A tryptophan on a loop, just after a short run of serines, alanine and glycine, is the most distinctive residue of this site on the chromosome partitioning protein ParB from an Anaerolineales bacterium. The sequence may cover only one domain. The binder is a nanobody, numbered sequentially along its chain, and all mutations are made in it. Every complex here is a computed model, and every binding outcome is a prediction rather than a measurement.

Target: MQTFTNTTDGIKRIWDVEKLWEIAGQLPIKDVPLESISNLDEVSWFGAAPDENPTCRRVADHAKRIYEANFDHPVILSSAGWVMDGMHRVCKAYLLGWSTIKAVQFNLDPEPNEIIYSQE

Starting nanobody: QVQLQESGGGLVQAGGSLRLSCAASGSTSRMNTAGWYRQAPGKQRELLASILLIGTTDYADSVKDRFTISRDNAKNTVYLQINSLKPEDTAVYYCNSLIPLGRMQVGDYWGQGTQVTVSS

Predicted structure:
């Protein structure tokens, strides 16, 4: 449940968020403008598949996670600037009208903990 | 279409300085992690300096005391100040940047290069 996943060219890459934090804990924390975090304008959590549709229940579940999010930890950004952990915190900061959020960024992204290739 | 353009190269006497610029153009392209490289004739391209969106920098040992990378995110521009130039710094200098492309995809872009020639 505590994973970050990115699918590119039919290859699903999975990072364990706890292991990301073992590495990220050593990185400098900076204030980052929310306008620089492209994920706010991207589809996340949902998709076209039936088990990924944004049903009212699923939307409400994410709204609850946003409401309950705290800012005790910085957001983790990949080298390309994608959010690897903290997307609910980013959404909460947006709703609160903040201009910045605390983040760390990898210079070199950690290797995925698991790679799943598409069938055939 | 995203394009990176280097400028600021030229002929300079040993001991002199130049400021190289790399600007990204295109619709909504925003440079994220960026770097400066150089390639002298007959040699491999080498990384000189990198800078993250959040401002963290890293330098090759060979240039650490003489080169400074910086960025102006409002202008979508990255700079390399190159001081105390030596004839062995003669090379084509290239800008590189990771640029998020939506759907968590990443583009890896290079400029065409700017020539730096240091006369003895």
């Amino acid at each position: 449940m505590q994973t970050f996943t990115n699918t590119t060219d039919g290859i699903k890459r999975i990072w364990d968020v706890e292991k990301l934090w073992e590495i990220a804990g050593q990185l400098p924390i900076k204030d980052v403008p929310l306008e620089s975090i492209s994920n706010l304008d991207e589809v996340s959590w949902f998709g076209a598949a039936p088990d990924e549709n944004p049903t009212c229940r699923r939307v409400a579940d994410h709204a609850k996670r946003i409401y309950e999010a705290n800012f005790d930890h910085p957001v983790i950004l990949s080298s390309a600037g994608w959010v690897m952990d903290g997307m609910h915190r980013v959404c909460k900061a947006y709703l609160l009208g903040w201009s910045t959020i605390k983040a760390v960024q990898f210079n070199l992204d950690p290797e995925p903990n698991e790679i799943i290739y598409s069938q055939e | 279409q995203v394009q990176l353009q280097e400028s600021g190269g030229g002929l300079v006497q040993a001991g002199g300085s130049l400021r190289l610029s790399c600007a990204a153009s295109g619709s909504t392209s925003r440079m994220n992690t960026a770097g400066w490289y150089r390639q002298a004739p007959g040699k491999q391209r080498e990384l000189l300096a990198s800078i993250l969106l959040i401002g963290t920098t890293d330098y090759a040992d060979s240039v650490k005391d003489r080169f400074t990378i910086s960025r102006d995110n409002a202008k979508n521009t990255v700079y390399l100040q190159i001081n105390s130039l030596k004839p062995e710094d003669t090379a084509v200098y290239y800008c590189n940047s990771l640029i998020p492309l939506g759907r968590m995809q990443v583009g890896d872009y290079w400029g065409q290069g700017t020539q730096v020639t240091v006369s003895s």

## Variant 1: positions 98 and 102

The starting design is the current lead. Its CDR3 takes L to F at position 98 and G to S at position 102. L98 rests against target S79 and A80, while G102 only grazes target E42 and W82.

The substitutions reduce predicted affinity. The variant has no reliable pose, so its contacts are unknown; phenylalanine may be too bulky beside that loop.

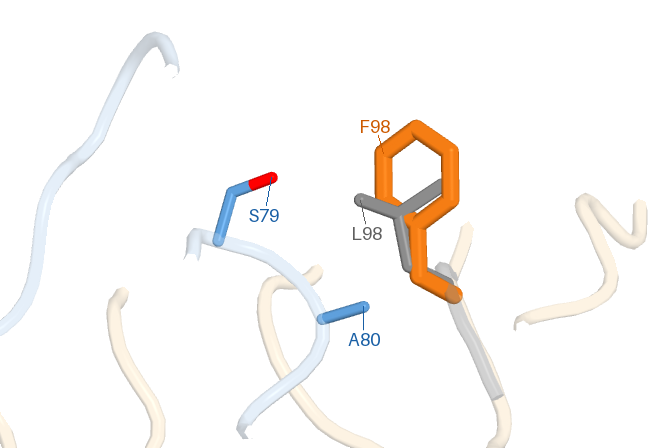
L to F at position 98, laid onto the earlier pose near target S79 and A80, with the old side chain gray, the new one orange and the target blue. The close-ups each come from a single predicted structure, whose polar contacts are dashed; only those that persist from model to model count as bonds in the text.

## Variant 2: positions 103 and 105

The mutations are R to Y at position 103 and Q to S at position 105, both in CDR3. Their backbones hydrogen-bond to target E42 and W82 respectively, and binder Q105 also lies against target T8.

The computed verdict is worsened binding. No dependable placement emerges. Serine may be too short to reach T8, though either mutation could be responsible.

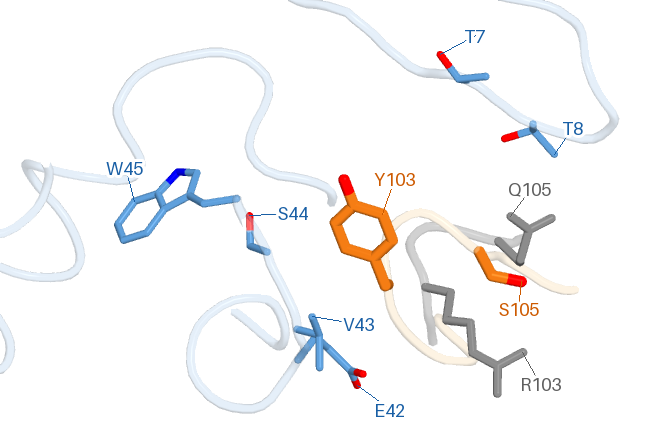
R to Y at position 103 and Q to S at position 105, with target T7, T8 and E42 to W45.

## Variant 3: positions 54 and 103

This variant pairs I to W at position 54 with R to M at position 103. In CDR2, I54 nestles against target K30, V32, V104 and Q105, with a backbone hydrogen bond to the last. R103 bonds to target E42.

It is predicted to bind less strongly than the current lead. The pose is uncertain, and tryptophan plausibly overfills the space that isoleucine occupies.

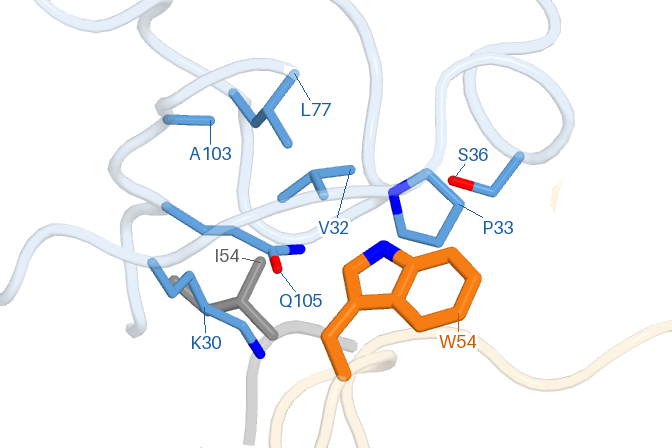
I to W at position 54, with target K30, V32, A103 and Q105.

## Variant 4: positions 32 and 53

The mutations are N to F at position 32 and L to E at position 53. In CDR1, N32 hydrogen-bonds to the target's A80 backbone and Q105. In CDR2, L53 touches target S36 and bonds through its backbone to target Q105.

Here the pair lowers predicted binding. The complex cannot be modelled reliably. Phenylalanine lacks asparagine's hydrogen-bonding groups and glutamate replaces a greasy contact with a charge, so both are suspects.

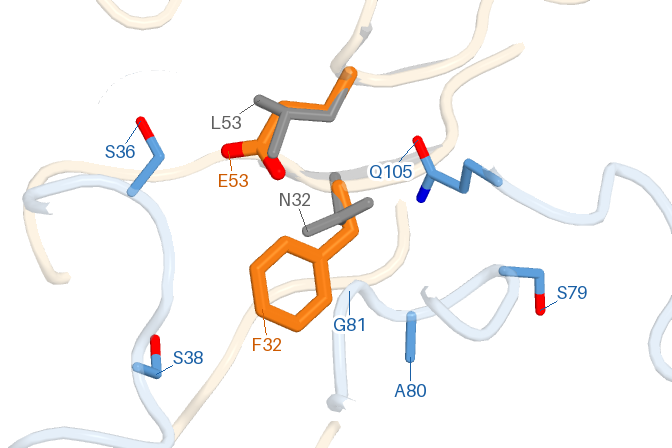
N to F at position 32 and L to E at position 53, laid onto the earlier pose near target S36, A80 and Q105.

## Variant 5: positions 100 and 105

CDR3 takes P to F at position 100 and Q to W at position 105. P100 sits against target W82, and binder Q105 contacts target T8 and W82.

According to the model, the mutations decrease binding. There is no trustworthy pose. Two large rings may crowd W82, and losing proline may loosen the loop.

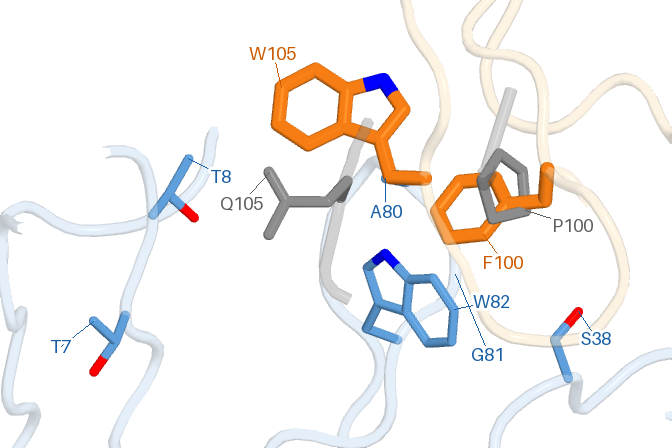
P to F at position 100 and Q to W at position 105, laid onto the earlier pose near target T8 and W82.

## Variant 6: positions 98 and 105

The mutations are L to P at position 98, which contacts target S79 and A80, and Q to Y at position 105, which contacts target T8 and W82.

The variant underperforms the current lead in predicted binding. Its placement is unresolved. Proline could distort the base of CDR3, or a ring may fit poorly at 105.

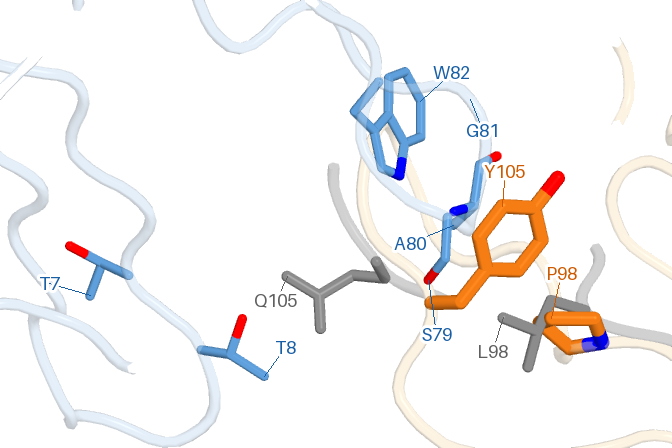
L to P at position 98 and Q to Y at position 105, laid onto the earlier pose near target T8, S79, A80 and W82.

## Variant 7: positions 101 and 102

CDR3 takes L to G at position 101 and G to K at position 102. Both old residues skim target W82, and G102 also skims target E42.

The substitutions are about neutral for predicted affinity, and the lead stays. G101 brushes E42 and W82, and K102 brushes E42 without a salt bridge. Both positions seem peripheral.

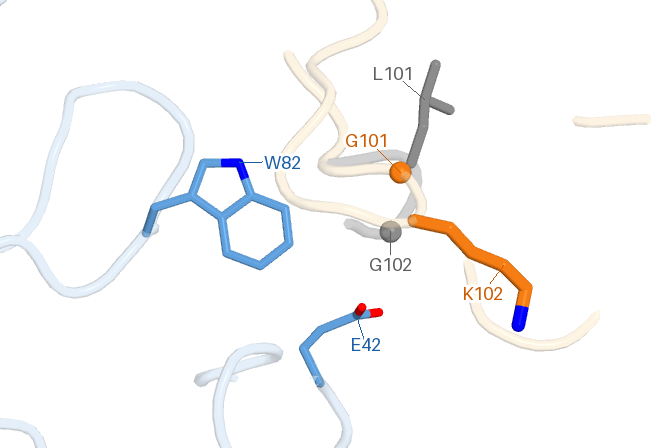
L to G at position 101 and G to K at position 102, with target E42 and W82.

## Variant 8: positions 53 and 98

This variant combines L to Q at position 53 with L to V at position 98. The leucines lie against target S36 and the target's S79–A80 loop, respectively.

The computed verdict is weaker binding. No pose is convincing. Glutamine is more polar than leucine and valine is shorter, so either could weaken the packing.

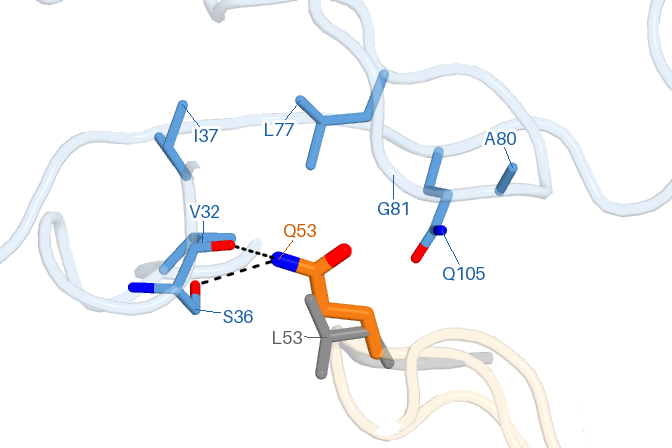
L to Q at position 53, with target V32, S36, L77 and Q105.

## Variant 9: positions 32 and 56

The mutations are N to S at position 32 and T to Q at position 56. N32 bonds to the target's A80 backbone and Q105, while T56 in CDR2 hardly reaches target P28 and K30.

The variant is predicted to bind far more strongly and becomes the current lead. S32 hydrogen-bonds to the backbone of target S79, A80 and G81, and still to target Q105. Q56 settles against P28, and binder T33 gains a backbone-to-backbone bond with S79. The small hydroxyl probably lets CDR1 fit the loop more closely.

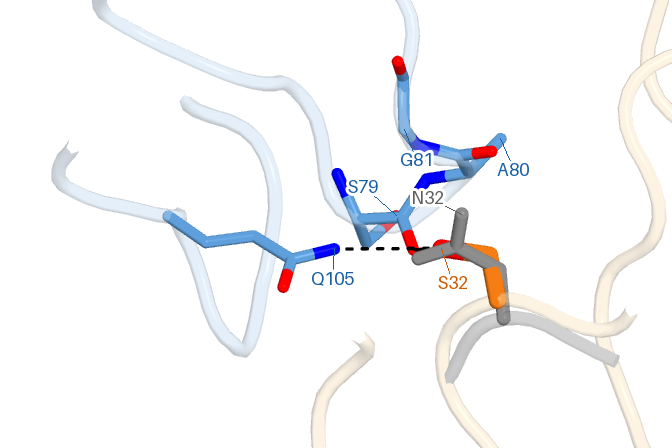
N to S at position 32, with target S79, A80, G81 and Q105.

## Variant 10: positions 29 and 102

The mutations are S to N at position 29 and G to R at position 102. S29 in CDR1 has no steady target contact, and G102 grazes target E42.

Here the pair raises predicted binding, and both are carried forward. N29 hydrogen-bonds to target S38, and binder R30 gains a salt bridge with target E35. R102 still only grazes E42, so the contacts point tentatively to CDR1.

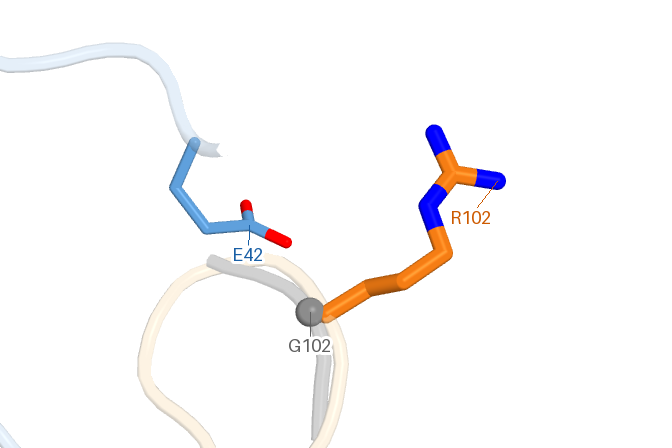
G to R at position 102, with target E42.

## Variant 11: positions 28 and 56

The mutations are T to S at position 28, which has no steady target contact, and Q to T at position 56, which rests on target P28.

According to the model, binding is essentially unaffected, and the lead stays. S28 remains free and T56 makes only glancing contact. The binder also loses its N29 hydrogen bond, R30 salt bridge and an L53 contact with target V32, so these contacts alone do not explain the outcomes.

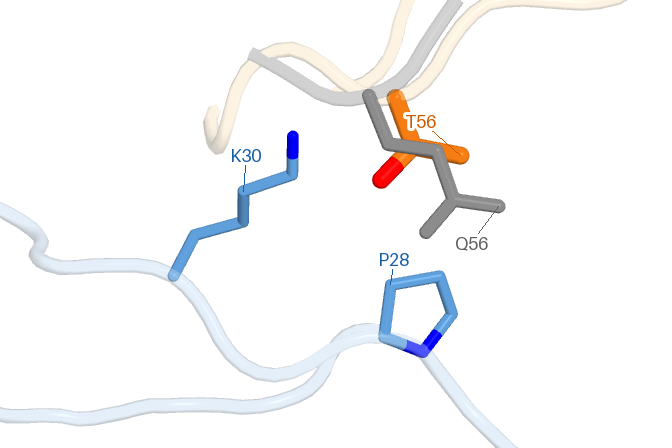
Q to T at position 56, with target P28 and K30.

## Variant 12: positions 32 and 56

This variant has S to N at position 32 and Q to T at position 56. S32 bonds along the target's S79–G81 backbone, and Q56 touches target P28.

It underperforms the current lead in predicted binding. N32 bonds to target A80, G81 and Q105 but misses S79, and T56 falls back from P28. Since threonine at 56 is tolerated in variant 11, serine at 32 is probably what matters.

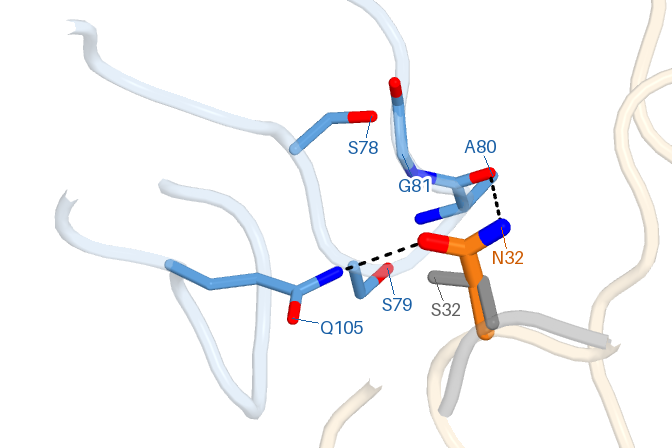
S to N at position 32, with target S78 to G81 and Q105.

## Variant 13: positions 53 and 101

The mutations are L to N at position 53 and L to V at position 101. L53 now lies against target V32 and S36, while L101 skims target W82.

The substitutions sharply reduce predicted affinity. No reliable pose remains. Position 101 accepts glycine in variant 7, so the likelier cause is a short polar side chain facing V32.

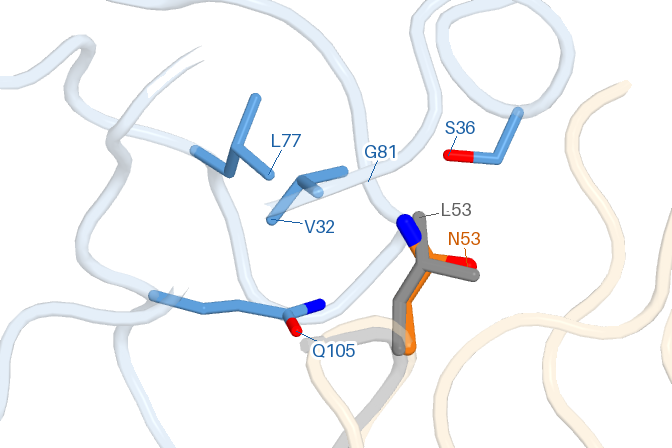
L to N at position 53, with target V32, S36, L77 and Q105.

## Variant 14: positions 53 and 102

The mutations are L to Y at position 53, which contacts target V32, S36 and Q105, and R to K at position 102, which grazes target E42.

The computed verdict is worsened binding. Y53 keeps S36 and Q105 but loses V32, and K102 still grazes E42. Binder N29 and P100 lose target S38, and binder R30 trades its salt bridge for a bond to the target's E35 backbone. Leucine's shape, as well as its greasiness, seems to matter.

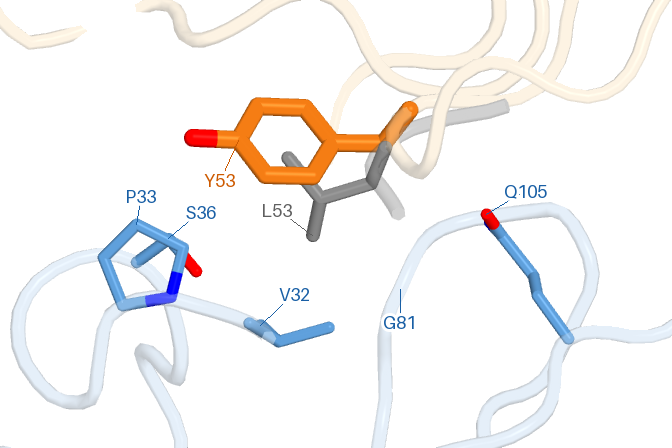
L to Y at position 53, with target V32, P33, S36 and Q105.

## Variant 15: positions 30 and 105

The mutations are R to K at position 30 and Q to R at position 105. R30 pairs with target E35 and touches target S36; binder Q105 bonds through its backbone to target W82.

The variant is predicted to bind more strongly and becomes the current lead. K30 keeps only the S36 contact. R105 retains the W82 bond, lies along target T8 and forms a salt bridge with target D9. Its long, charged side chain probably supplies what serine and the aromatics could not.

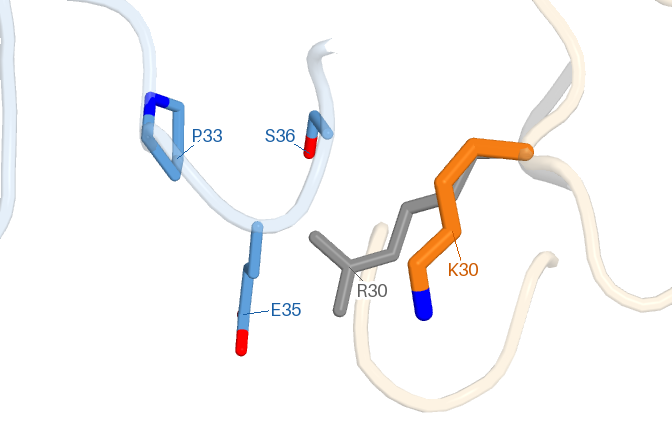
R to K at position 30, with target P33, E35 and S36.

## Variant 16: positions 33 and 103

The mutations are T to R at position 33 and R to G at position 103. T33 in CDR1 hydrogen-bonds to the target's S79 backbone, and R103 uses its own backbone to bond to target E42.

Here the pair raises predicted binding, and both are kept. R33 holds the backbone-to-backbone bond with S79, lies against target S79 and N107, and bonds to the N107 backbone. G103 preserves the E42 bond. Arginine's reach at 33 may explain the gain, though glycine's flexibility could contribute.

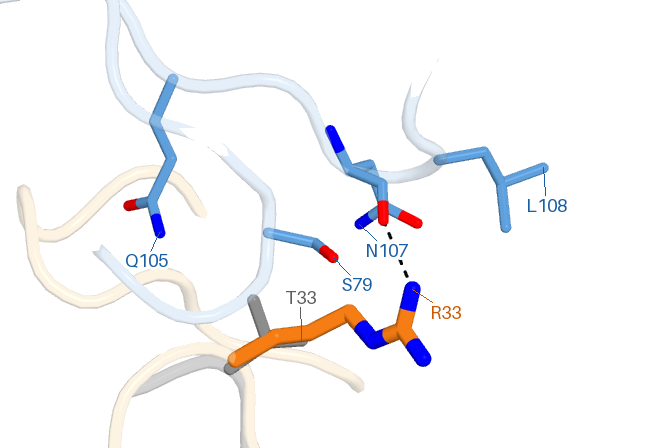
T to R at position 33, with target S79, Q105, N107 and L108.

## What the predictions favor

The best design is variant 16, with a confidently modelled interface and far stronger predicted binding than the start.

Final nanobody: QVQLQESGGGLVQAGGSLRLSCAASGSTNKMSRAGWYRQAPGKQRELLASILLIGQTDYADSVKDRFTISRDNAKNTVYLQINSLKPEDTAVYYCNSLIPLRGMRVGDYWGQGTQVTVSS

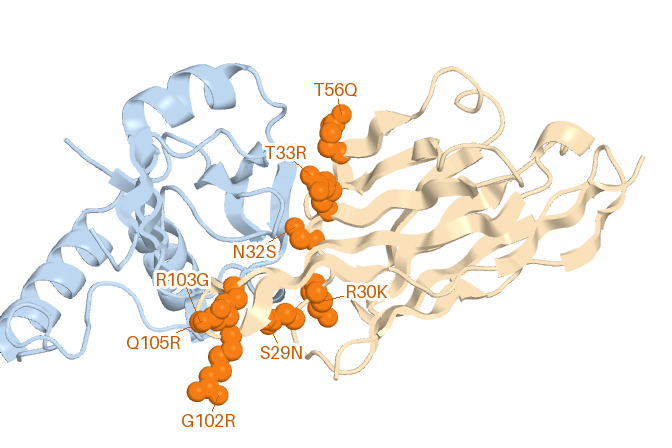
The final complex, target pale blue and binder pale orange, with side chains that differ from the start as orange spheres.

The predictions favor a small hydrogen-bonding side chain, serine, at binder position 32, facing the target's S79–G81 backbone. They also favor arginines at 33 and 105, reaching target N107 and D9, although each arrives with a second mutation.

Aliphatic residues carry the packing: binder L53 and I54 near target V32, L98 on the target's S79–A80 loop, and P100 and M104 against target W82. Binder positions 28, 56, 101 and 102 appear more forgiving, and 103 contacts the target through its backbone.

The changes to avoid are polar or charged replacements for L53, other shapes at 98, and aromatic rings at 32, 53, 54, 100, 103 or 105. All accompany weaker predicted binding, though none is tested alone.